# Designing a minibinder against acylphosphatase

Our target is acylphosphatase from Methanospirillum.

Target sequence: MNTNKKKIVIRGSKVHEVGYRVFLLNCALKAGLSGFSASNQISPEYTQIINVCIEGDNDSIKDFEKEIRENWLVKALVDEISTHPYNKRVINIQDFIQLLYIEILNRALHF

Starting binder sequence: SNMTLKELKKLLRKKVREYRKTLTKLKNALLVLIEAKYDKDEAAIKSASKTYNAIKAIAAKLLAQVIKVMKQIAAKEQ

Every structure and binding outcome here is a computer prediction, not a measurement.

## The middle of the binder's first helix

With L23H and L31V, predicted binding suffers badly. In the starting design, our parent, binder L23 rests against target I102, L105 and N106, and binder L31 against target L99. The mutant has no reliable placement on the target. A polar ring may suit that largely greasy patch poorly, and valine may fall short of L99, but we cannot separate the two.

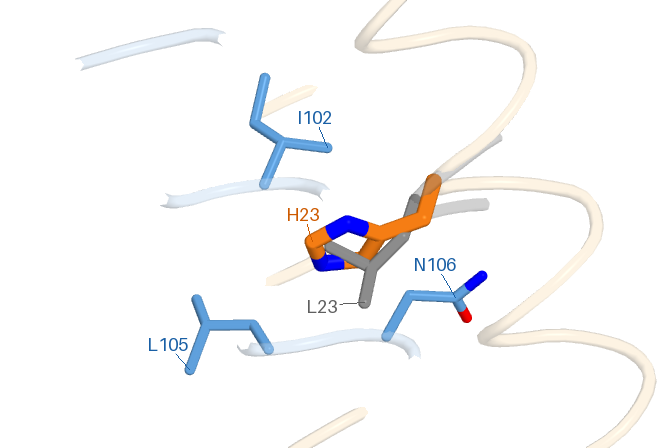
Binder substitution L23H beside target I102, L105 and N106, with the old side chain gray, the new one orange and target residues blue. Dashes in these pictures mark polar contacts in a single prediction; the description keeps to bonds found in a majority of the models.

Once we consider L30G with L31I, binding is expected to fall far below the parent's. Binder L30 lies against target Q98 and L99, next to L31. Glycine removes that side chain and tends to loosen a helix, while isoleucine branches closer to the backbone than leucine. Either could explain why no convincing complex emerges.

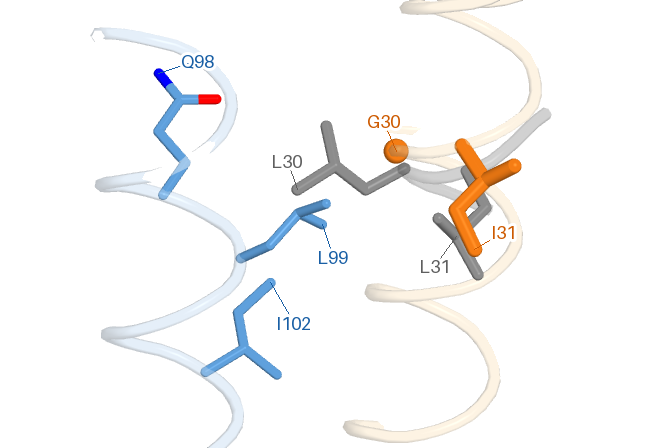
Binder L30G and L31I near target Q98, L99 and I102.

The mutant with L30V, I34L and M70H seemingly has a much lower predicted affinity than the parent. Its position is uncertain, so we have only the old contacts: binder L30 and I34 both meet target L99, I34 also meets D95, and M70, on the second helix, has no stable partner. The first two substitutions stay hydrophobic, so shape may matter here.

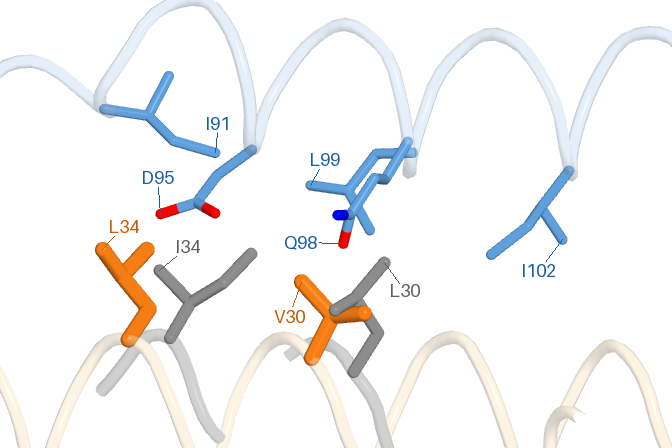
Binder L30V and I34L with target I91, D95, Q98, L99 and I102.

For I34Y with Y38K, the computed call is much worse. Again the binder finds no dependable fit. Tyrosine may crowd the space I34 fills beside target D95 and L99, and lysine brings a positive charge to where binder Y38 leans on target R89, itself positive.

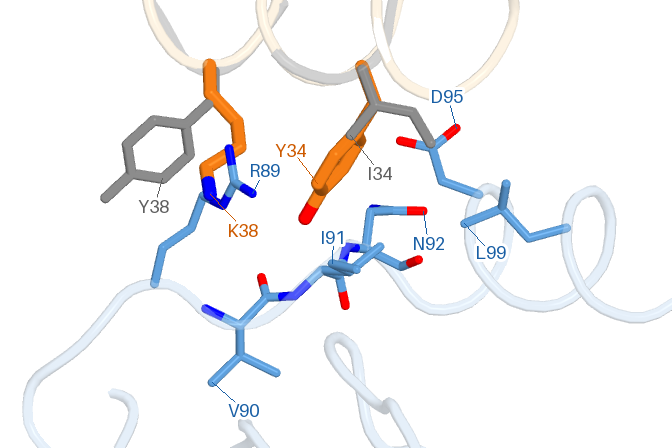
Binder I34Y and Y38K, laid onto the parent's pose, near target R89, I91, D95 and L99.

Next come R20Q and L31W, and the predicted verdict is a heavy loss. The parent's R20 hydrogen-bonds to target N106 and H110. Glutamine is shorter and uncharged, and tryptophan is far bulkier than the leucine facing target L99. With no trustworthy pose, both remain suspects.

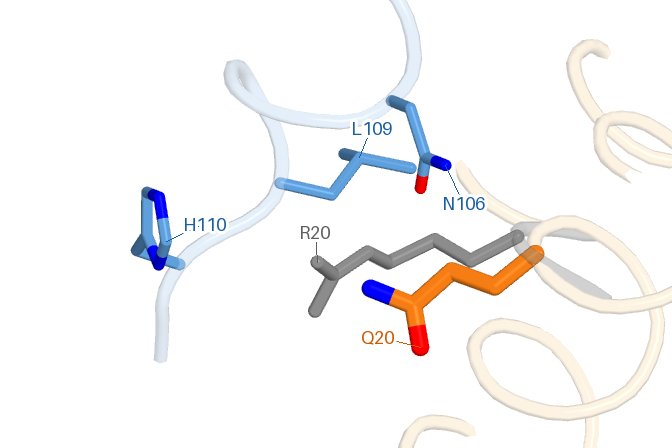
Binder R20Q beside target N106, L109 and H110.

## The two ends of the interface

With V16A and Y38L, predicted binding improves. Binder V16 only grazes target L109, whereas A16 sits against F111, as binder L12 now does. At the other end, L38 keeps the contact with target R89 and adds I91, which binder I34 also reaches. Binder R20 gives up hydrogen bonds to the N106 and H110 side chains and gains one to the L109 backbone. The added hydrophobic contact plausibly helps, and this mutant becomes the parent.

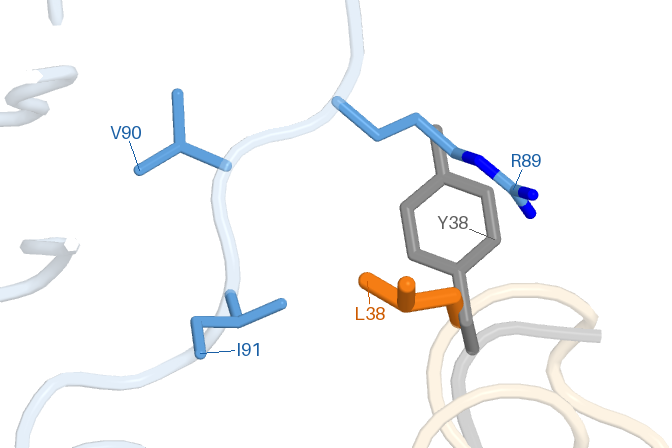
Binder Y38L beside target R89, V90 and I91.

Once L38E and D39Y are introduced, binding is expected to drop relative to this parent. E38 forms a salt bridge with target R89 but no longer covers I91. Binder D39's bridge to R89 disappears with the tyrosine, and binder E35's goes too. The new ion pair apparently does not repay those losses.

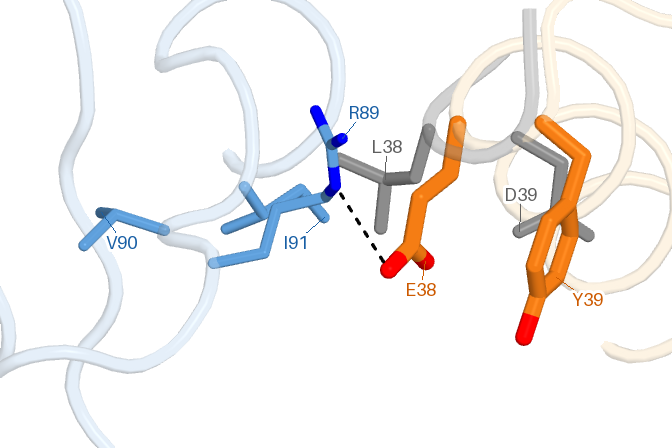
Binder L38E and D39Y near target R89, V90 and I91.

Combining R20H, L26Q and L38Y seemingly gives a higher predicted affinity than the parent's. Where arginine hydrogen-bonds to the target backbone at L109, histidine does so at N106, A108 and L109, and engages the N106 side chain too. Q26 keeps leucine's contact with target I102, and the restored Y38 meets R89 but not I91. Binder M70 gains target L109 and F111, while Y19 loses its hold on L109, I34 on I91, and D39 on R89. The richer hydrogen bonding may contribute, though nothing isolates it. We carry all three substitutions forward.

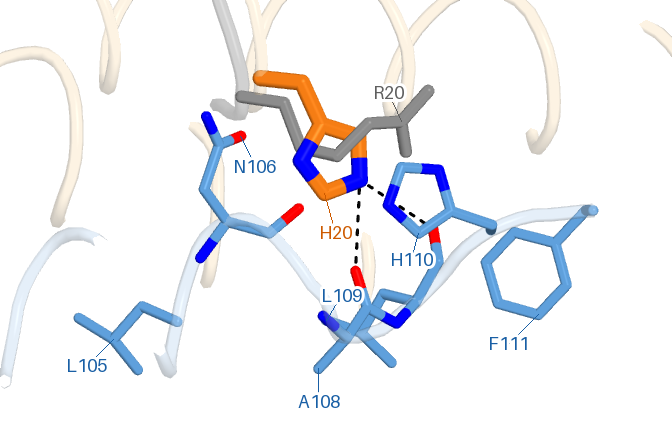
Binder R20H among target L105, N106, A108, L109, H110 and F111.

For R13I, Q26F and Y38H, the computed call is much worse. In the parent, these binder positions touch target F111, I102 and R89 respectively. The mutant cannot be placed with confidence, so the cause is unclear, but adding hydrophobic side chains near hydrophobic partners is evidently no guarantee.

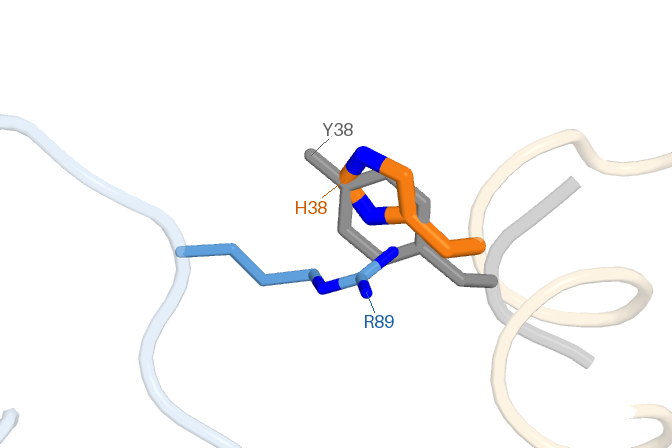
Binder Y38H beside target R89.

## Around the target's C-terminal residues

We turn to H20R with L31I, and the predicted verdict is a large loss. Arginine keeps hydrogen bonds to target N106 and L109 but lacks histidine's bond to A108. I31 only brushes target L99, which leucine sits firmly against. Binder Y19 and I34 regain L109 and I91, while M70 leaves L109 and F111.

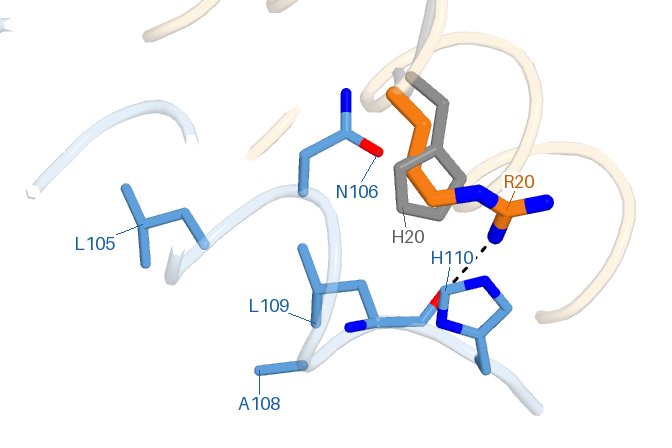
Binder H20R near target L105, N106, A108, L109 and H110.

With Y19E and H20R, predicted binding improves. Binder Y19 only skims target L105 and L109, whereas E19 lies against L109, presumably through its carbon stem. R20 makes the same contacts as in the previous mutant. Binder L63 picks up target L105, and M70 loses L109. This becomes the parent. Since both mutants share H20R, their difference lies in L31I, Y19E or both, and the weakened L99 contact makes isoleucine a likely liability.

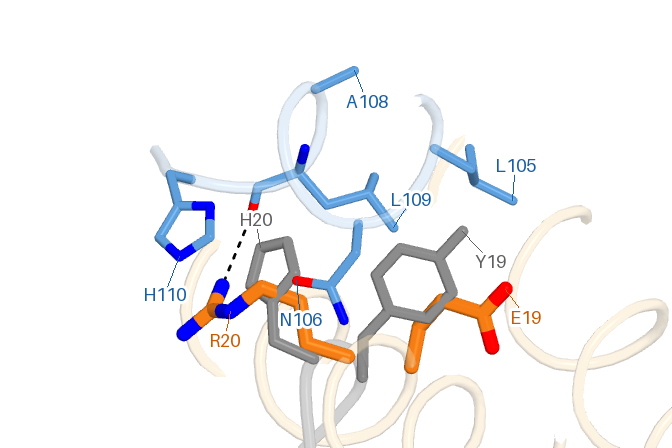
Binder H20R and Y19E near target L105, N106, A108, L109 and H110.

Once R20F and L30V are in place, binding is expected to fall well below the parent's. Phenylalanine still touches target N106, but its ring cannot supply arginine's hydrogen bonds, and it misses L109 and H110. V30 retains target L99 and loses Q98. Binder L23 also loses I102, and R13 and M70 lose F111, suggesting a broadly loosened interface.

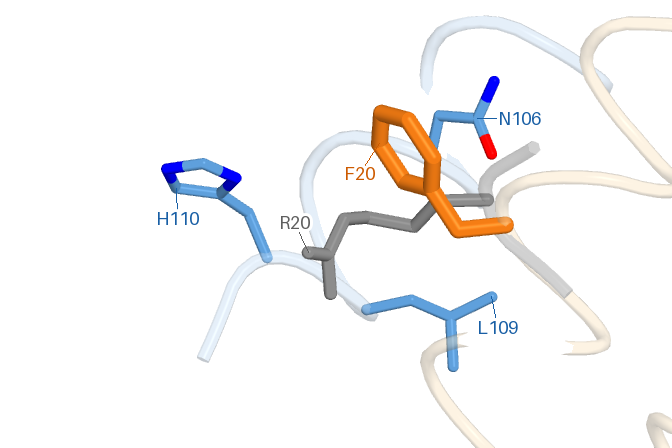
Binder R20F beside target N106, L109 and H110.

## The charged edge and the second helix

The mutant with E35K and A43K seemingly has about the same predicted affinity as the parent, which we keep. Binder E35's salt bridge to target R89 vanishes, and K35 finds no lasting partner. Position 43, on the second helix, stays clear of the target, while binder A16 gains L109. The bridge looks dispensable, perhaps because water competes for exposed charges.

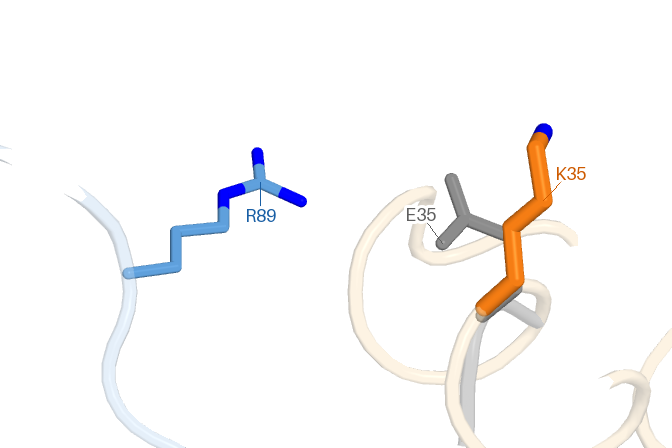
Binder E35K beside target R89.

For L12Q, Y52H and L63P, the computed call is much worse. In the parent, binder L12 meets target F111, Y52 hydrogen-bonds to Q98, and L63 rests on L105. No credible pose remains. Proline could disrupt the second helix, though the other substitutions may also cost contacts.

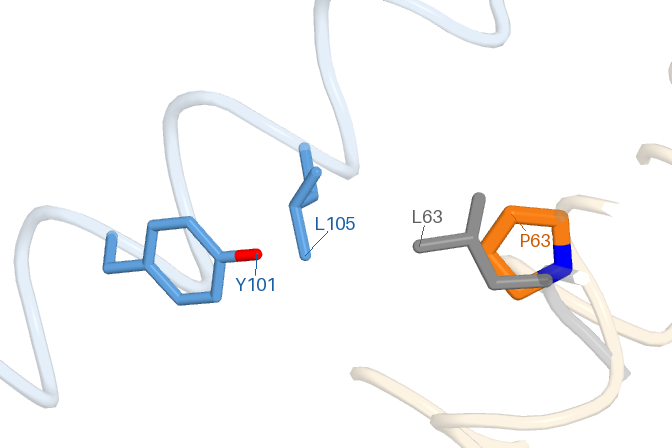
Binder L63P near target Y101 and L105.

Now take A16H, L31P and Y38M, where the predicted verdict is a steep loss. H16 and M38 keep their predecessors' contacts with target F111 and R89, but P31 lets go of L99. Binder R20 no longer nestles against N106, and R13 and M70 lose F111. A proline kink in the main binding helix could explain such distant effects, as could the larger residue at 16.

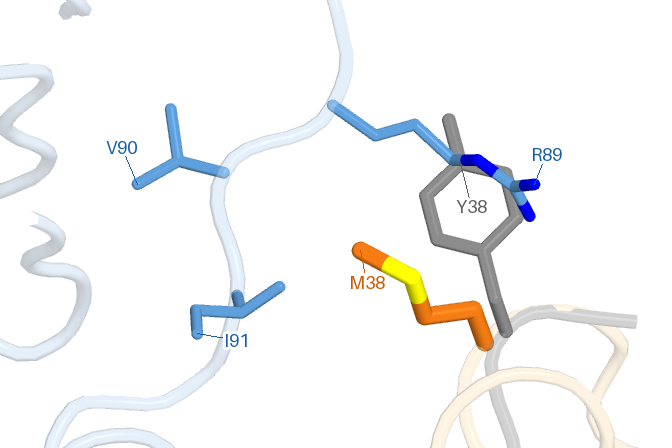
Binder Y38M beside target R89, V90 and I91.

With E35D and L63S, predicted binding suffers severely. Aspartate preserves the salt bridge to target R89, but the small, polar serine abandons L105, and binder R13 loses F111. Leucine's lost bulk may matter to the interface or to the binder's own fold, although the contacts alone hardly explain so large a drop.

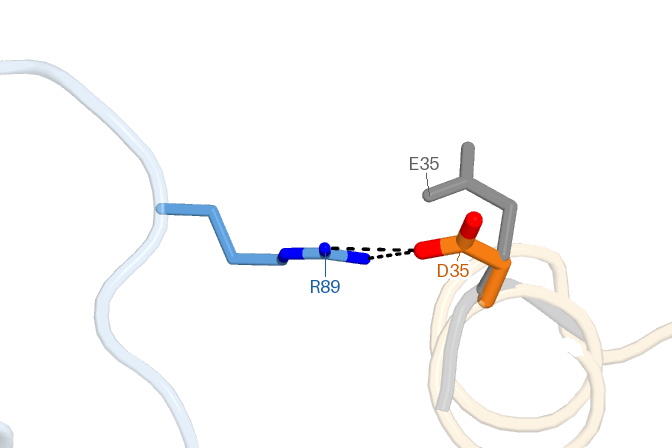
Binder E35D beside target R89.

## The face of the target's helix

Once we consider K27F, L31N and L63H, binding is expected to stay roughly level, and the parent stands. Binder K27 touches target I102, while F27 spans both I102 and L99. N31 still meets L99, H63 makes only glancing contact with L105, and binder T24 gains a hydrogen bond to N106. These gains may offset the lost leucines, so neither L31 nor L63 is indispensable in this combination.

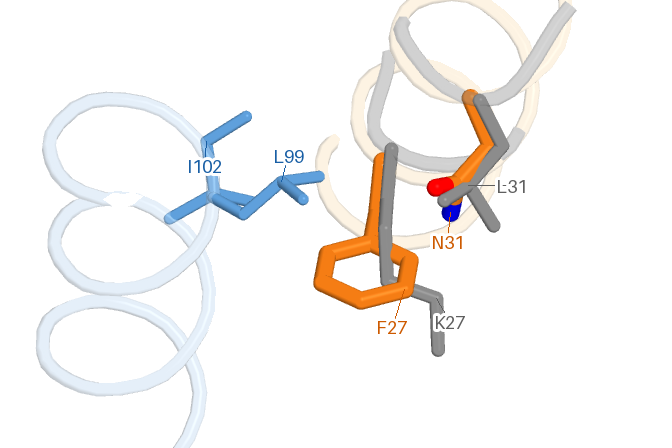
Binder K27F and L31N beside target L99 and I102.

The mutant with L23F and K37E seemingly has a far lower predicted affinity than the parent. F23 keeps leucine's contacts with target I102, L105 and N106 and adds L109, but binder L63 loses L105. Meanwhile, K37's salt bridge to target D95 gives way to neighboring negative charges. Repulsion is a plausible cause, as is crowding by the ring.

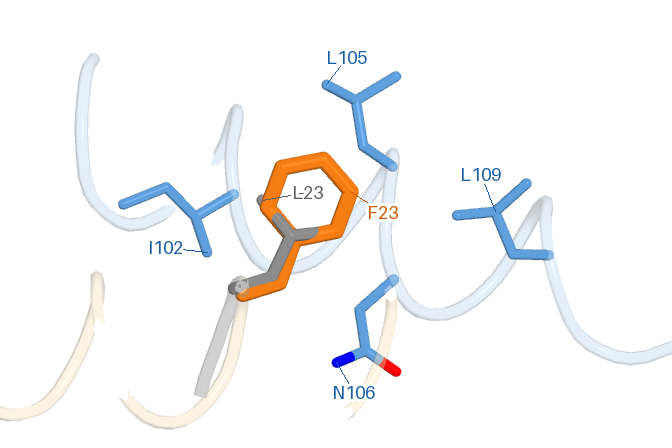
Binder L23F among target I102, L105, N106 and L109.

## What the target asks of a binder

The best design overall is the parent that emerges from Y19E and H20R. It differs from the start by V16A, Y19E and L26Q, has a confidently modelled interface, and is predicted to bind far better.

Final binder sequence: SNMTLKELKKLLRKKAREERKTLTKQKNALLVLIEAKYDKDEAAIKSASKTYNAIKAIAAKLLAQVIKVMKQIAAKEQ

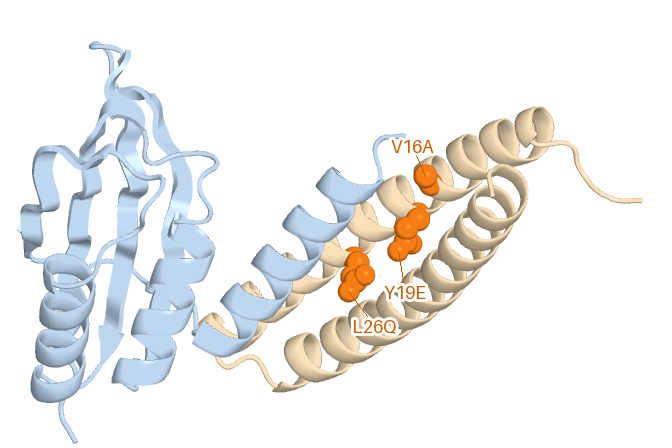
The final complex, with the target pale blue, the binder pale orange and side chains that differ from the start as orange spheres.

The predictions favor a hydrophobic stripe along the binder's first helix, with L23, L30, L31 and I34 covering target L99, I102 and L105, flanked by Q26 and K27 on I102. Because substitutions always come in groups, these preferences are inferences. Leucine is the safest choice at 31, although asparagine is tolerated alongside F27 and H63.

Near the target's C terminus, they favor arginine or histidine at binder position 20, hydrogen-bonding to N106 and the nearby backbone. A small A16 joins L12, R13 and M70 around target F111, and E19 lies against L109. From the second helix, L63 supports target L105 and Y52 bonds to Q98.

At the other end, they favor a positive binder K37 opposite target D95, and tyrosine or leucine at 38 against R89, while E35's salt bridge appears optional. They argue against proline or glycine in these helices, like charges facing each other, and the assumption that one hydrophobic side chain can stand in for another.